There's one arginine on this surface that deserves your attention first. It sits among leucines, an isoleucine and a methionine, so a binder has to cover a largely greasy patch and still give a positive charge something to pair with. The target is the HTH lysR-type domain-containing protein from Photobacterium, a member of a family whose helix-turn-helix domains typically bind DNA. Everything below, shapes and outcomes alike, was computed by a model, and none of it has been checked in the lab.

Target sequence: MKLDDLRTLIAIAQQGSFRAAANALDIPPATLSRRLQRLEDTLGSQLVIRDSRNVALTPLGRITTSGVSRY
Starting binder, 80 residues: SRFLEQIRRALQRFIRVLRAIAGGGDLARAERRYRRVRRSFRRIIRESADSDPEIARIARNLLRLFRREYRAARAARAAR

Folding the sequences together gives this model.
Amino acid sequence: MKLDDLRTLIAIAQQGSFRAAANALDIPPATLSRRLQRLEDTLGSQLVIRDSRNVALTPLGRITTSGVSRY
Amino acid sequence: SRFLEQIRRALQRFIRVLRAIAGGGDLARAERRYRRVRRSFRRIIRESADSDPEIARIARNLLRLFRREYRAARAARAAR
């Protein structure tokens, strides 16, 4: 786990979207995604749920909001 | 640095707290464990403030995130 991985998580949580977080960090979106994936692999846990319209930070695995967002 | 490992461990503990709440686990235990995570982060902030100020800043931001996510998890459980 690297410090940049934690900066990435915080930026996503503060901005509410991958694009805004990548812009705030001044990095390509692919780099942001790779750093988040590395953090999730290190933690053994998914931290962000992404559906077709939104990205949500969910250490709970907010399956109920995305998978059921209609439910 | 040694603080990153401490942050990693505390973050994993926090994730387990949130999963326990989502999975219908005991809320009193989850709250006790959540308070332990917060104490760990406060210690990390205190100990890193002079030597690693960026780490202290990140740890403070994570603590705010944890509070937000904990409240959301409790609210979602209660609405269920």

That arginine is the target's Arg7. In the starting model, the binder's helix 3 met it with Glu54, while Ile58, Asn61, Leu62 and Leu65 covered the target's Leu3, Leu6, Ile10 and Ala13. Helix 1 ran Leu4, Ile7, Arg8, Leu11, Gln12, Ile15, Leu18 and Arg19 along a stretch from Met1 and Leu3 to Leu43, Ser45, Leu47, Pro59 and Leu60. This design was the first baseline.

Variant 1: positions 18 and 54

Let's talk about leucine 18 to isoleucine and glutamate 54 to valine. Together they were predicted to hurt binding to the target, so the baseline stayed as it was. On helix 1, Leu18 had rested on the target's Pro59 and Leu60, but Ile18 kept only a faint touch on Leu60. On helix 3, Glu54 had formed a salt bridge with Arg7, and Val54 kept just weak contact there. Valine has no charge to offer an arginine, which may be part of the loss.

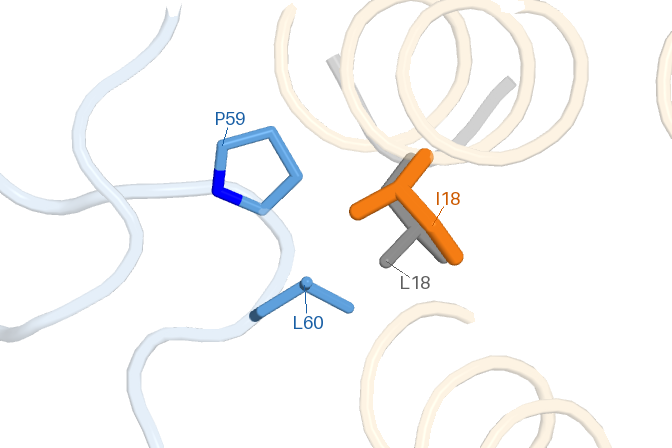
Leucine 18 to isoleucine, with the old side chain in gray, the new one in orange and the target's Pro59 and Leu60 in blue. Dashes in these pictures mark polar contacts in a single prediction; the discussion ignores those that don't recur across predictions.

Variant 2: positions 58 and 62

After isoleucine 58 to valine and leucine 62 to alanine, both on helix 3, the binder was predicted to bind more loosely than the baseline, which was kept. Val58 still covered the target's Leu3 and Leu6 and now met Arg7, but it lost Ile10. Ala62 also lost Ile10, touching Leu6 instead. Elsewhere, Arg19 gave up its hydrogen bond to Ser45. The smaller side chains probably left Ile10 less well covered, though the pair can't say which mutation mattered more.

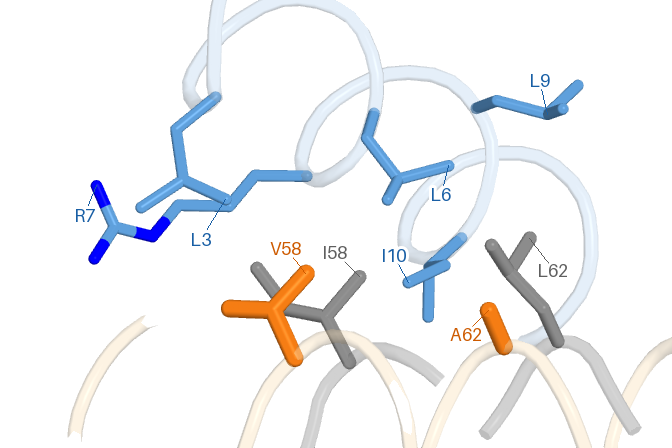
Isoleucine 58 to valine and leucine 62 to alanine, drawn with the target's Leu3, Leu6, Arg7, Leu9 and Ile10.

Variant 3: positions 54 and 58

Swapping in glutamate 54 to alanine and isoleucine 58 to leucine was predicted to leave a weaker binder of the target, and the baseline was unchanged. Glu54 had paired with Arg7, and Ile58 had covered Leu3, Leu6 and Ile10. The model couldn't settle on a reliable placement for the variant, so its new contacts can't be read. Losing the negative charge opposite Arg7 may have contributed, but leucine 58 can't be cleared or blamed separately.

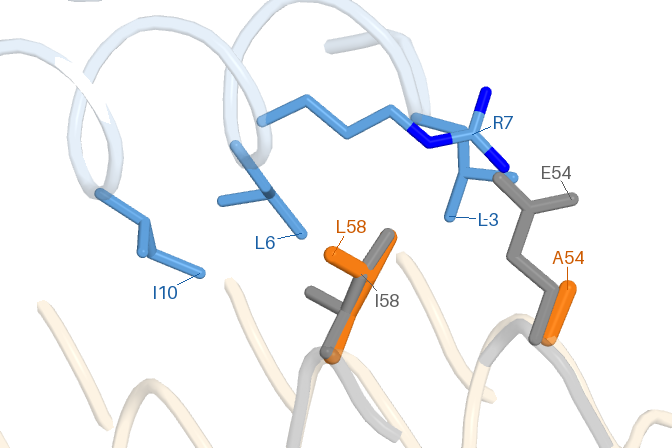
Isoleucine 58 to leucine and glutamate 54 to alanine, with the target's Leu3, Leu6, Arg7 and Ile10.

Variant 4: positions 18 and 58

Comment attached to leucine 18 to valine and isoleucine 58 to valine: predicted to help binding. Both mutations were carried forward into a new baseline. Val18 no longer held steady contact with the target's Pro59 and Leu60. Val58 kept Leu3 and Leu6 but not Ile10, while nearby Ile55 picked up Leu3 and Arg68 reached Ala13. The direct contacts at the two mutated positions shrank, so they don't really explain the gain.

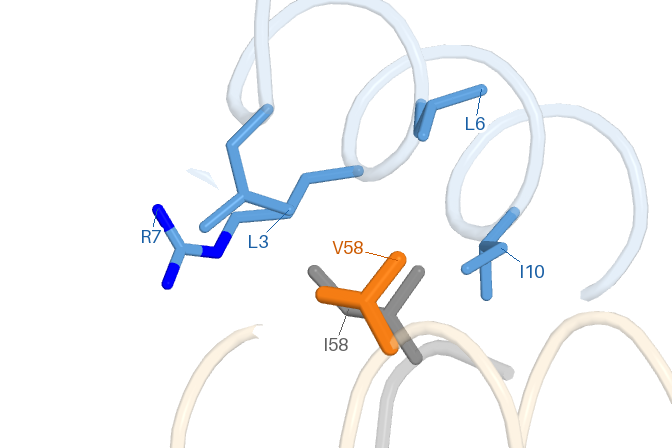
Isoleucine 58 to valine beside the target's Leu3, Leu6, Arg7 and Ile10.

Variant 5: positions 4 and 69

Let's talk about leucine 4 to arginine and glutamate 69 to glutamine. The model expected them to hurt binding to the target badly, and the baseline stayed. Leu4, on helix 1, had covered the target's Leu3, whereas Arg4 only grazed Met1 and Leu3. On helix 3, Glu69 had lain against Pro59 and Leu60, and Gln69 instead made a hydrogen bond to the backbone of Leu57. Arg68 also lost its contacts with Ala13. A charged arginine is probably a poor stand-in for leucine beside Leu3.

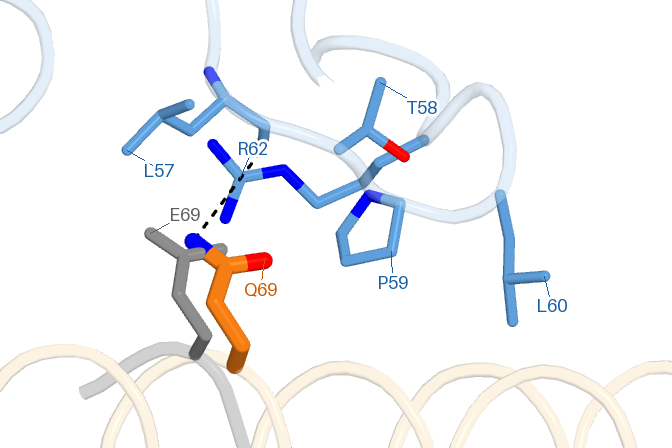
Glutamate 69 to glutamine, with the target's Leu57, Thr58, Pro59, Leu60 and Arg62.

Variant 6: positions 54 and 72

After glutamate 54 to leucine and alanine 72 to asparagine, the binder was predicted to bind more loosely, so neither mutation was kept. Glu54's salt bridge with the target's Arg7 disappeared, and Leu54 managed only a light touch on Leu3. Position 72, also on helix 3, had no steady target contact before or after. Arg68 lost its packing against Ala13 as well. The simplest inference is that leucine couldn't answer Arg7's charge.

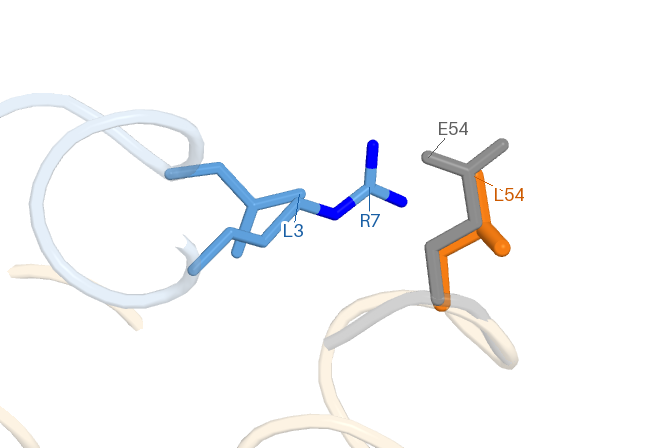
Glutamate 54 to leucine, shown with the target's Leu3 and Arg7.

Variant 7: positions 8 and 58

Swapping in arginine 8 to lysine and valine 58 to lysine was predicted to leave a far weaker binder of the target. The baseline held. Arg8 had rested on the target's Met1 and Thr42 from helix 1, and Val58 on Leu3 and Leu6 from helix 3. No trustworthy placement came out for the variant, so there are no new contacts to compare. Lysine 58 would put a charge where a nonpolar side chain had met two leucines, a plausible reason for the drop.

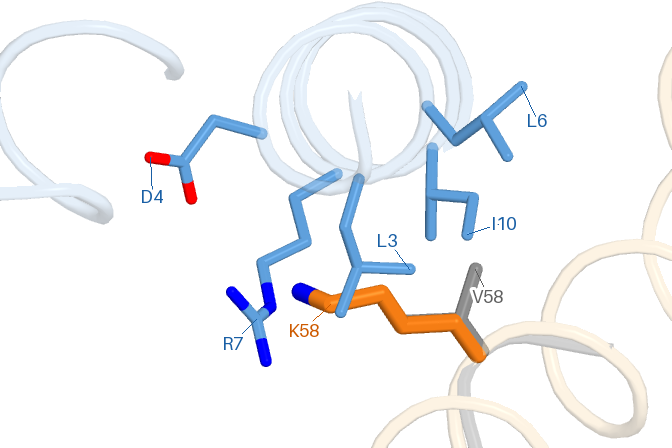
Valine 58 to lysine, laid onto the earlier design's pose, with the target's Leu3, Asp4, Leu6, Arg7 and Ile10.

Variant 8: positions 61 and 69

Comment attached to asparagine 61 to threonine and glutamate 69 to alanine: predicted to help binding. Both joined the baseline. On helix 3, Thr61 kept Asn61's contact with the target's Ile10, and Ala69 kept Leu60 but gave up Pro59. Around them, Ile7 gained Met1, Ile15 gained Pro59 and Leu65 gained Ile10, while Arg68 lost its packing on Ala13. Trading a charged side chain for a small nonpolar one beside Leu60 may have helped, but the two mutations weren't separated.

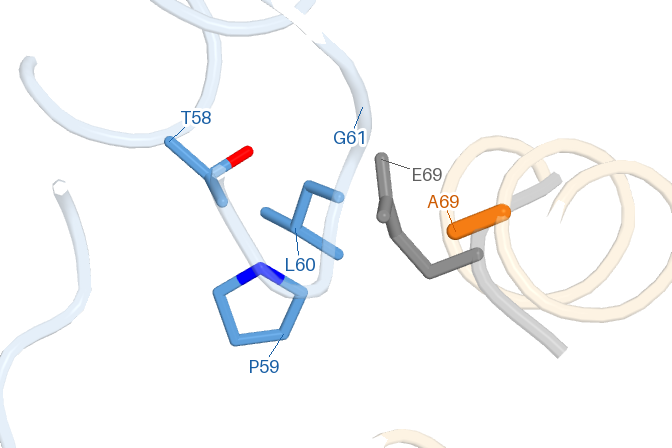
Glutamate 69 to alanine near the target's Thr58, Pro59, Leu60 and Gly61.

Variant 9: positions 7 and 66

Let's talk about isoleucine 7 to methionine and phenylalanine 66 to methionine. Together they were predicted not to change binding to the target appreciably, and the baseline was left alone. On helix 1, Met7 kept Leu6 of the target but lost Met1. On helix 3, Met66 stayed on Leu60, just as Phe66 had. Ile15 also gained Leu43. Methionine is nonpolar too, which probably explains why so little was lost.

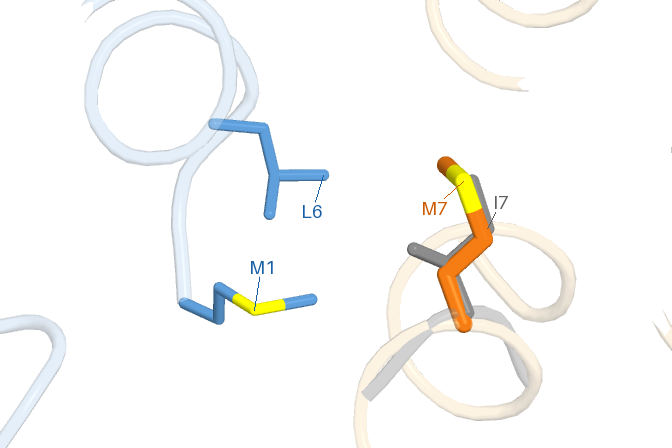
Isoleucine 7 to methionine, with the target's Met1 and Leu6.

Variant 10: positions 30 and 47

After alanine 30 to isoleucine and glutamate 47 to aspartate, the binder was predicted to bind tighter, and both mutations went into the baseline. These residues sit on helix 2, and neither had steady contact with the target before or after. Elsewhere, Leu4 gained Met1, and Leu65 gained Gln14 and Leu60, while Val18 lost a contact with Pro59. The contacts show what shifted, but not how two residues away from the interface caused it.

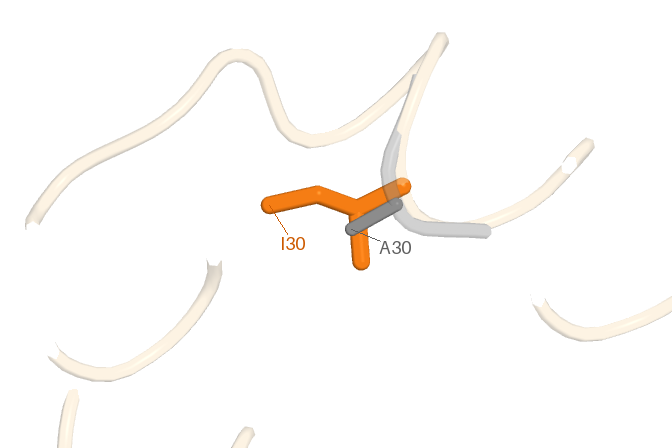
Alanine 30 to isoleucine, with no target residue close enough to be drawn.

Variant 11: positions 15 and 69

Swapping in isoleucine 15 to tyrosine and alanine 69 to glutamate was predicted to leave a weaker binder of the target, so the baseline remained. On helix 1, Ile15 had covered the target's Leu47 and Pro59; Tyr15 met Leu43, Leu47 and Thr58. On helix 3, Glu69 moved from Leu60 to Pro59 and formed a salt bridge with Arg62. Yet Phe14 lost Leu60, Arg19 lost its hydrogen bond to the backbone of Gln46, and Leu65 lost Gln14. The bulkier tyrosine may have disturbed its neighbors.

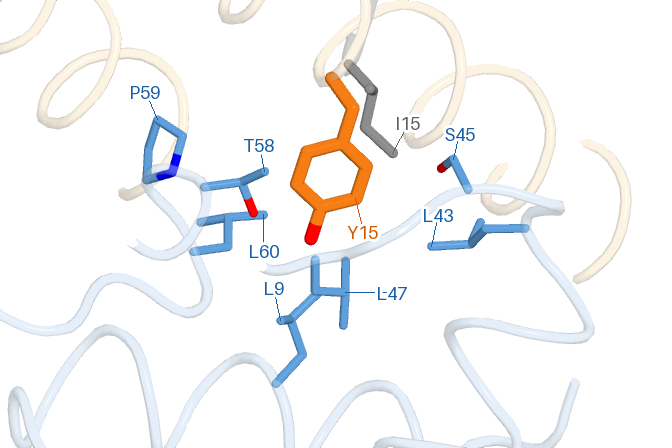
Isoleucine 15 to tyrosine among the target's Leu9, Leu43, Ser45, Leu47, Thr58, Pro59 and Leu60.

Variant 12: positions 14 and 62

Comment attached to phenylalanine 14 to glycine and leucine 62 to glutamate: predicted to hurt binding severely. Nothing was carried forward. Phe14, on helix 1, had covered the target's Leu60, and Leu62, on helix 3, had covered Ile10. The variant's placement was too uncertain to read contacts from. Both mutations removed a large nonpolar side chain from a nonpolar contact, which fits the size of the drop without dividing the blame.

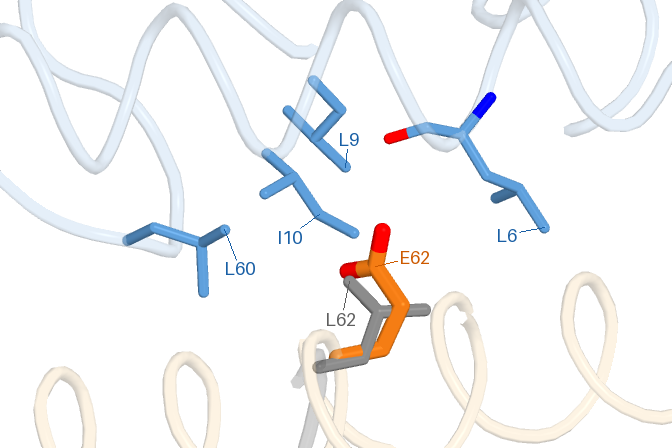
Leucine 62 to glutamate, laid onto the earlier design's pose, with the target's Leu6, Leu9, Ile10 and Leu60.

Variant 13: positions 8 and 54

Let's talk about arginine 8 to serine and glutamate 54 to glutamine. The prediction was that they hurt binding to the target, and the baseline stood. Ser8 kept the target's Met1 but lost Thr42. Gln54 replaced the salt bridge to Arg7 with a hydrogen bond. Further along helix 1, Leu11 lost Leu9 and Gln12 lost its hydrogen bond to the backbone of Leu43. Neutral glutamine can't match glutamate's charge opposite Arg7, one likely contributor.

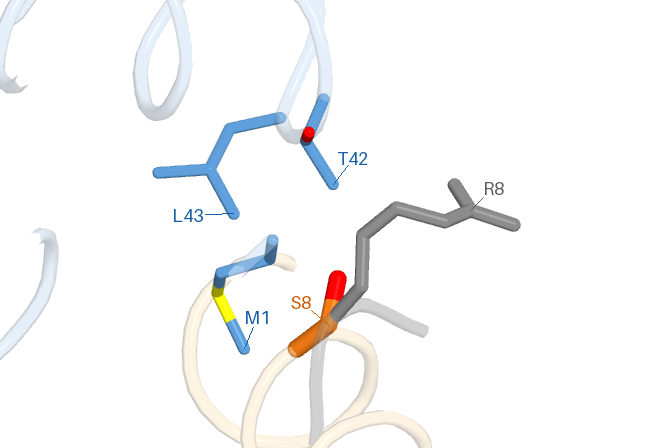
Arginine 8 to serine, with the target's Met1, Thr42 and Leu43.

Variant 14: positions 11 and 62

After leucine 11 to methionine and leucine 62 to alanine, the binder was predicted to bind much more loosely, and the baseline was retained. On helix 1, Met11 kept the target's Leu43 and reached Met1 and Leu6, but lost Leu9. On helix 3, Ala62 had little left of Leu62's contact with Ile10. The whole binder shifted, and Phe14 lost Leu60. Alanine's small size probably weakened the hold on Ile10, though methionine 11 may share the blame.

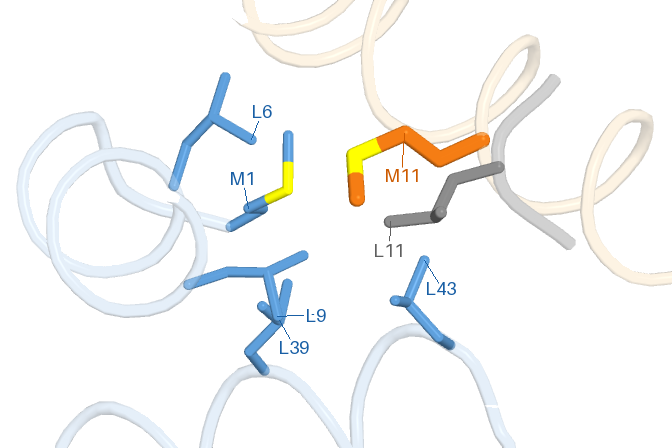
Leucine 11 to methionine near the target's Met1, Leu6, Leu9, Leu39 and Leu43.

Variant 15: positions 11 and 14

Swapping in leucine 11 to tyrosine and phenylalanine 14 to methionine was predicted to leave a far weaker binder of the target. The baseline didn't move. Tyr11 kept the target's Leu9 and Leu43 and added Leu47 and Pro59, but Met14 lost Phe14's steady contact with Leu60. Leu4 lost Met1, Ile7 lost Leu6 and Ile15 lost Leu47. Tyrosine's extra bulk may have displaced those neighbors, so its own added contacts were no bargain.

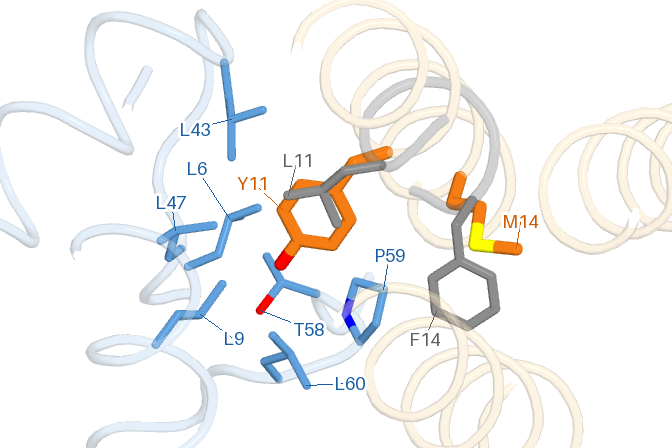
Leucine 11 to tyrosine and phenylalanine 14 to methionine, with the target's Leu6, Leu9, Leu43, Leu47, Thr58, Pro59 and Leu60.

Variant 16: positions 4 and 12

Comment attached to leucine 4 to isoleucine and glutamine 12 to arginine: predicted to hurt binding. The baseline was kept. Both residues are on helix 1. Ile4 still covered the target's Met1 and Leu3. Arg12 still lay against Leu43 but lost Gln12's hydrogen bond to that residue's backbone. Ile7 also lost Met1, Leu11 lost Leu9, and Leu65 lost Gln14. The missing hydrogen bond is a reasonable suspect, not a proven one.

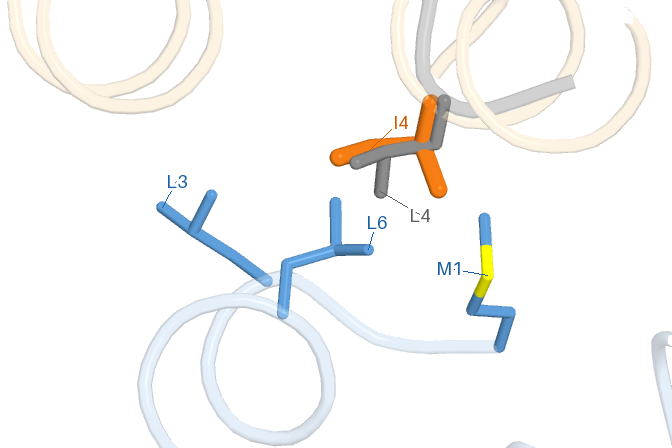
Leucine 4 to isoleucine beside the target's Met1, Leu3 and Leu6.

Variant 17: positions 11 and 62

Let's talk about leucine 11 to lysine and leucine 62 to lysine. They were predicted to hurt binding to the target severely, so the baseline stayed. Leu11 had covered the target's Leu9 and Leu43 from helix 1, and Leu62 had covered Ile10 from helix 3. The model gave no dependable placement for the variant. Two positive charges in place of two leucines is a likely mismatch with those nonpolar target residues.

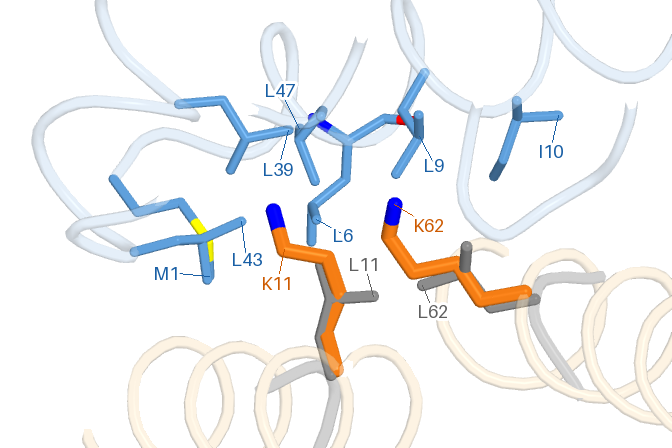
Leucine 11 to lysine and leucine 62 to lysine, laid onto the earlier design's pose, with the target's Met1, Leu6, Leu9, Ile10, Leu39, Leu43 and Leu47.

Where it ended up

The overall best was the baseline set by variant 10. It carries valine 18, isoleucine 30, aspartate 47, valine 58, threonine 61 and alanine 69, and was predicted to bind far better than the starting design.

Final binder: SRFLEQIRRALQRFIRVVRAIAGGGDLARIERRYRRVRRSFRRIIRDSADSDPEIARVARTLLRLFRRAYRAARAARAAR

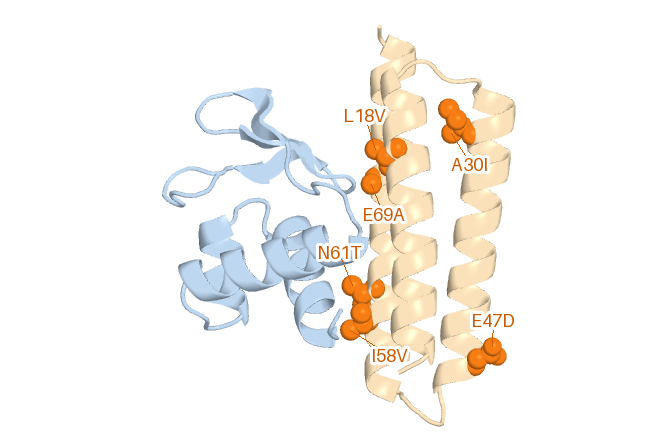
The whole final complex, with the target in pale blue, the binder in pale orange and the side chains that differ from the start as orange spheres.

What this target wants from a binder

The predictions favor a nonpolar core shared by two helices. On helix 1, keep leucine at 4 and 11, phenylalanine at 14 and isoleucine at 15, facing Met1, Leu3, Leu9, Leu43, Leu47, Pro59 and Leu60 of the target. On helix 3, keep leucine at 62 against Ile10 and valine at 58 against Leu3 and Leu6. Every replacement tried at 4, 11, 14, 15 and 62 fell in a losing variant, though always with a second mutation. Positions 7 and 66 looked more forgiving, since methionine at both left the prediction about the same.

Polar residues belong at a few chosen spots. Glutamate 54 is the best-supported partner for Arg7: valine, alanine, leucine and glutamine there all lost, again in company. Glutamine 12, with its hydrogen bond to the backbone of Leu43, and arginine 8, beside Met1 and Thr42, also look worth keeping. Near Leu60, alanine 69 was part of a winning pair, and going back to glutamate was part of a losing one, even with a new salt bridge.

The main things to avoid are charges at 4, 58, 11 and 62, and small side chains at 14 and 62. Be wary of tyrosine at 11 or 15 too, because added contacts there came with losses nearby. Finally, don't ignore residues away from the interface: the helix 2 pair helped in the predictions, for reasons the contacts don't reveal.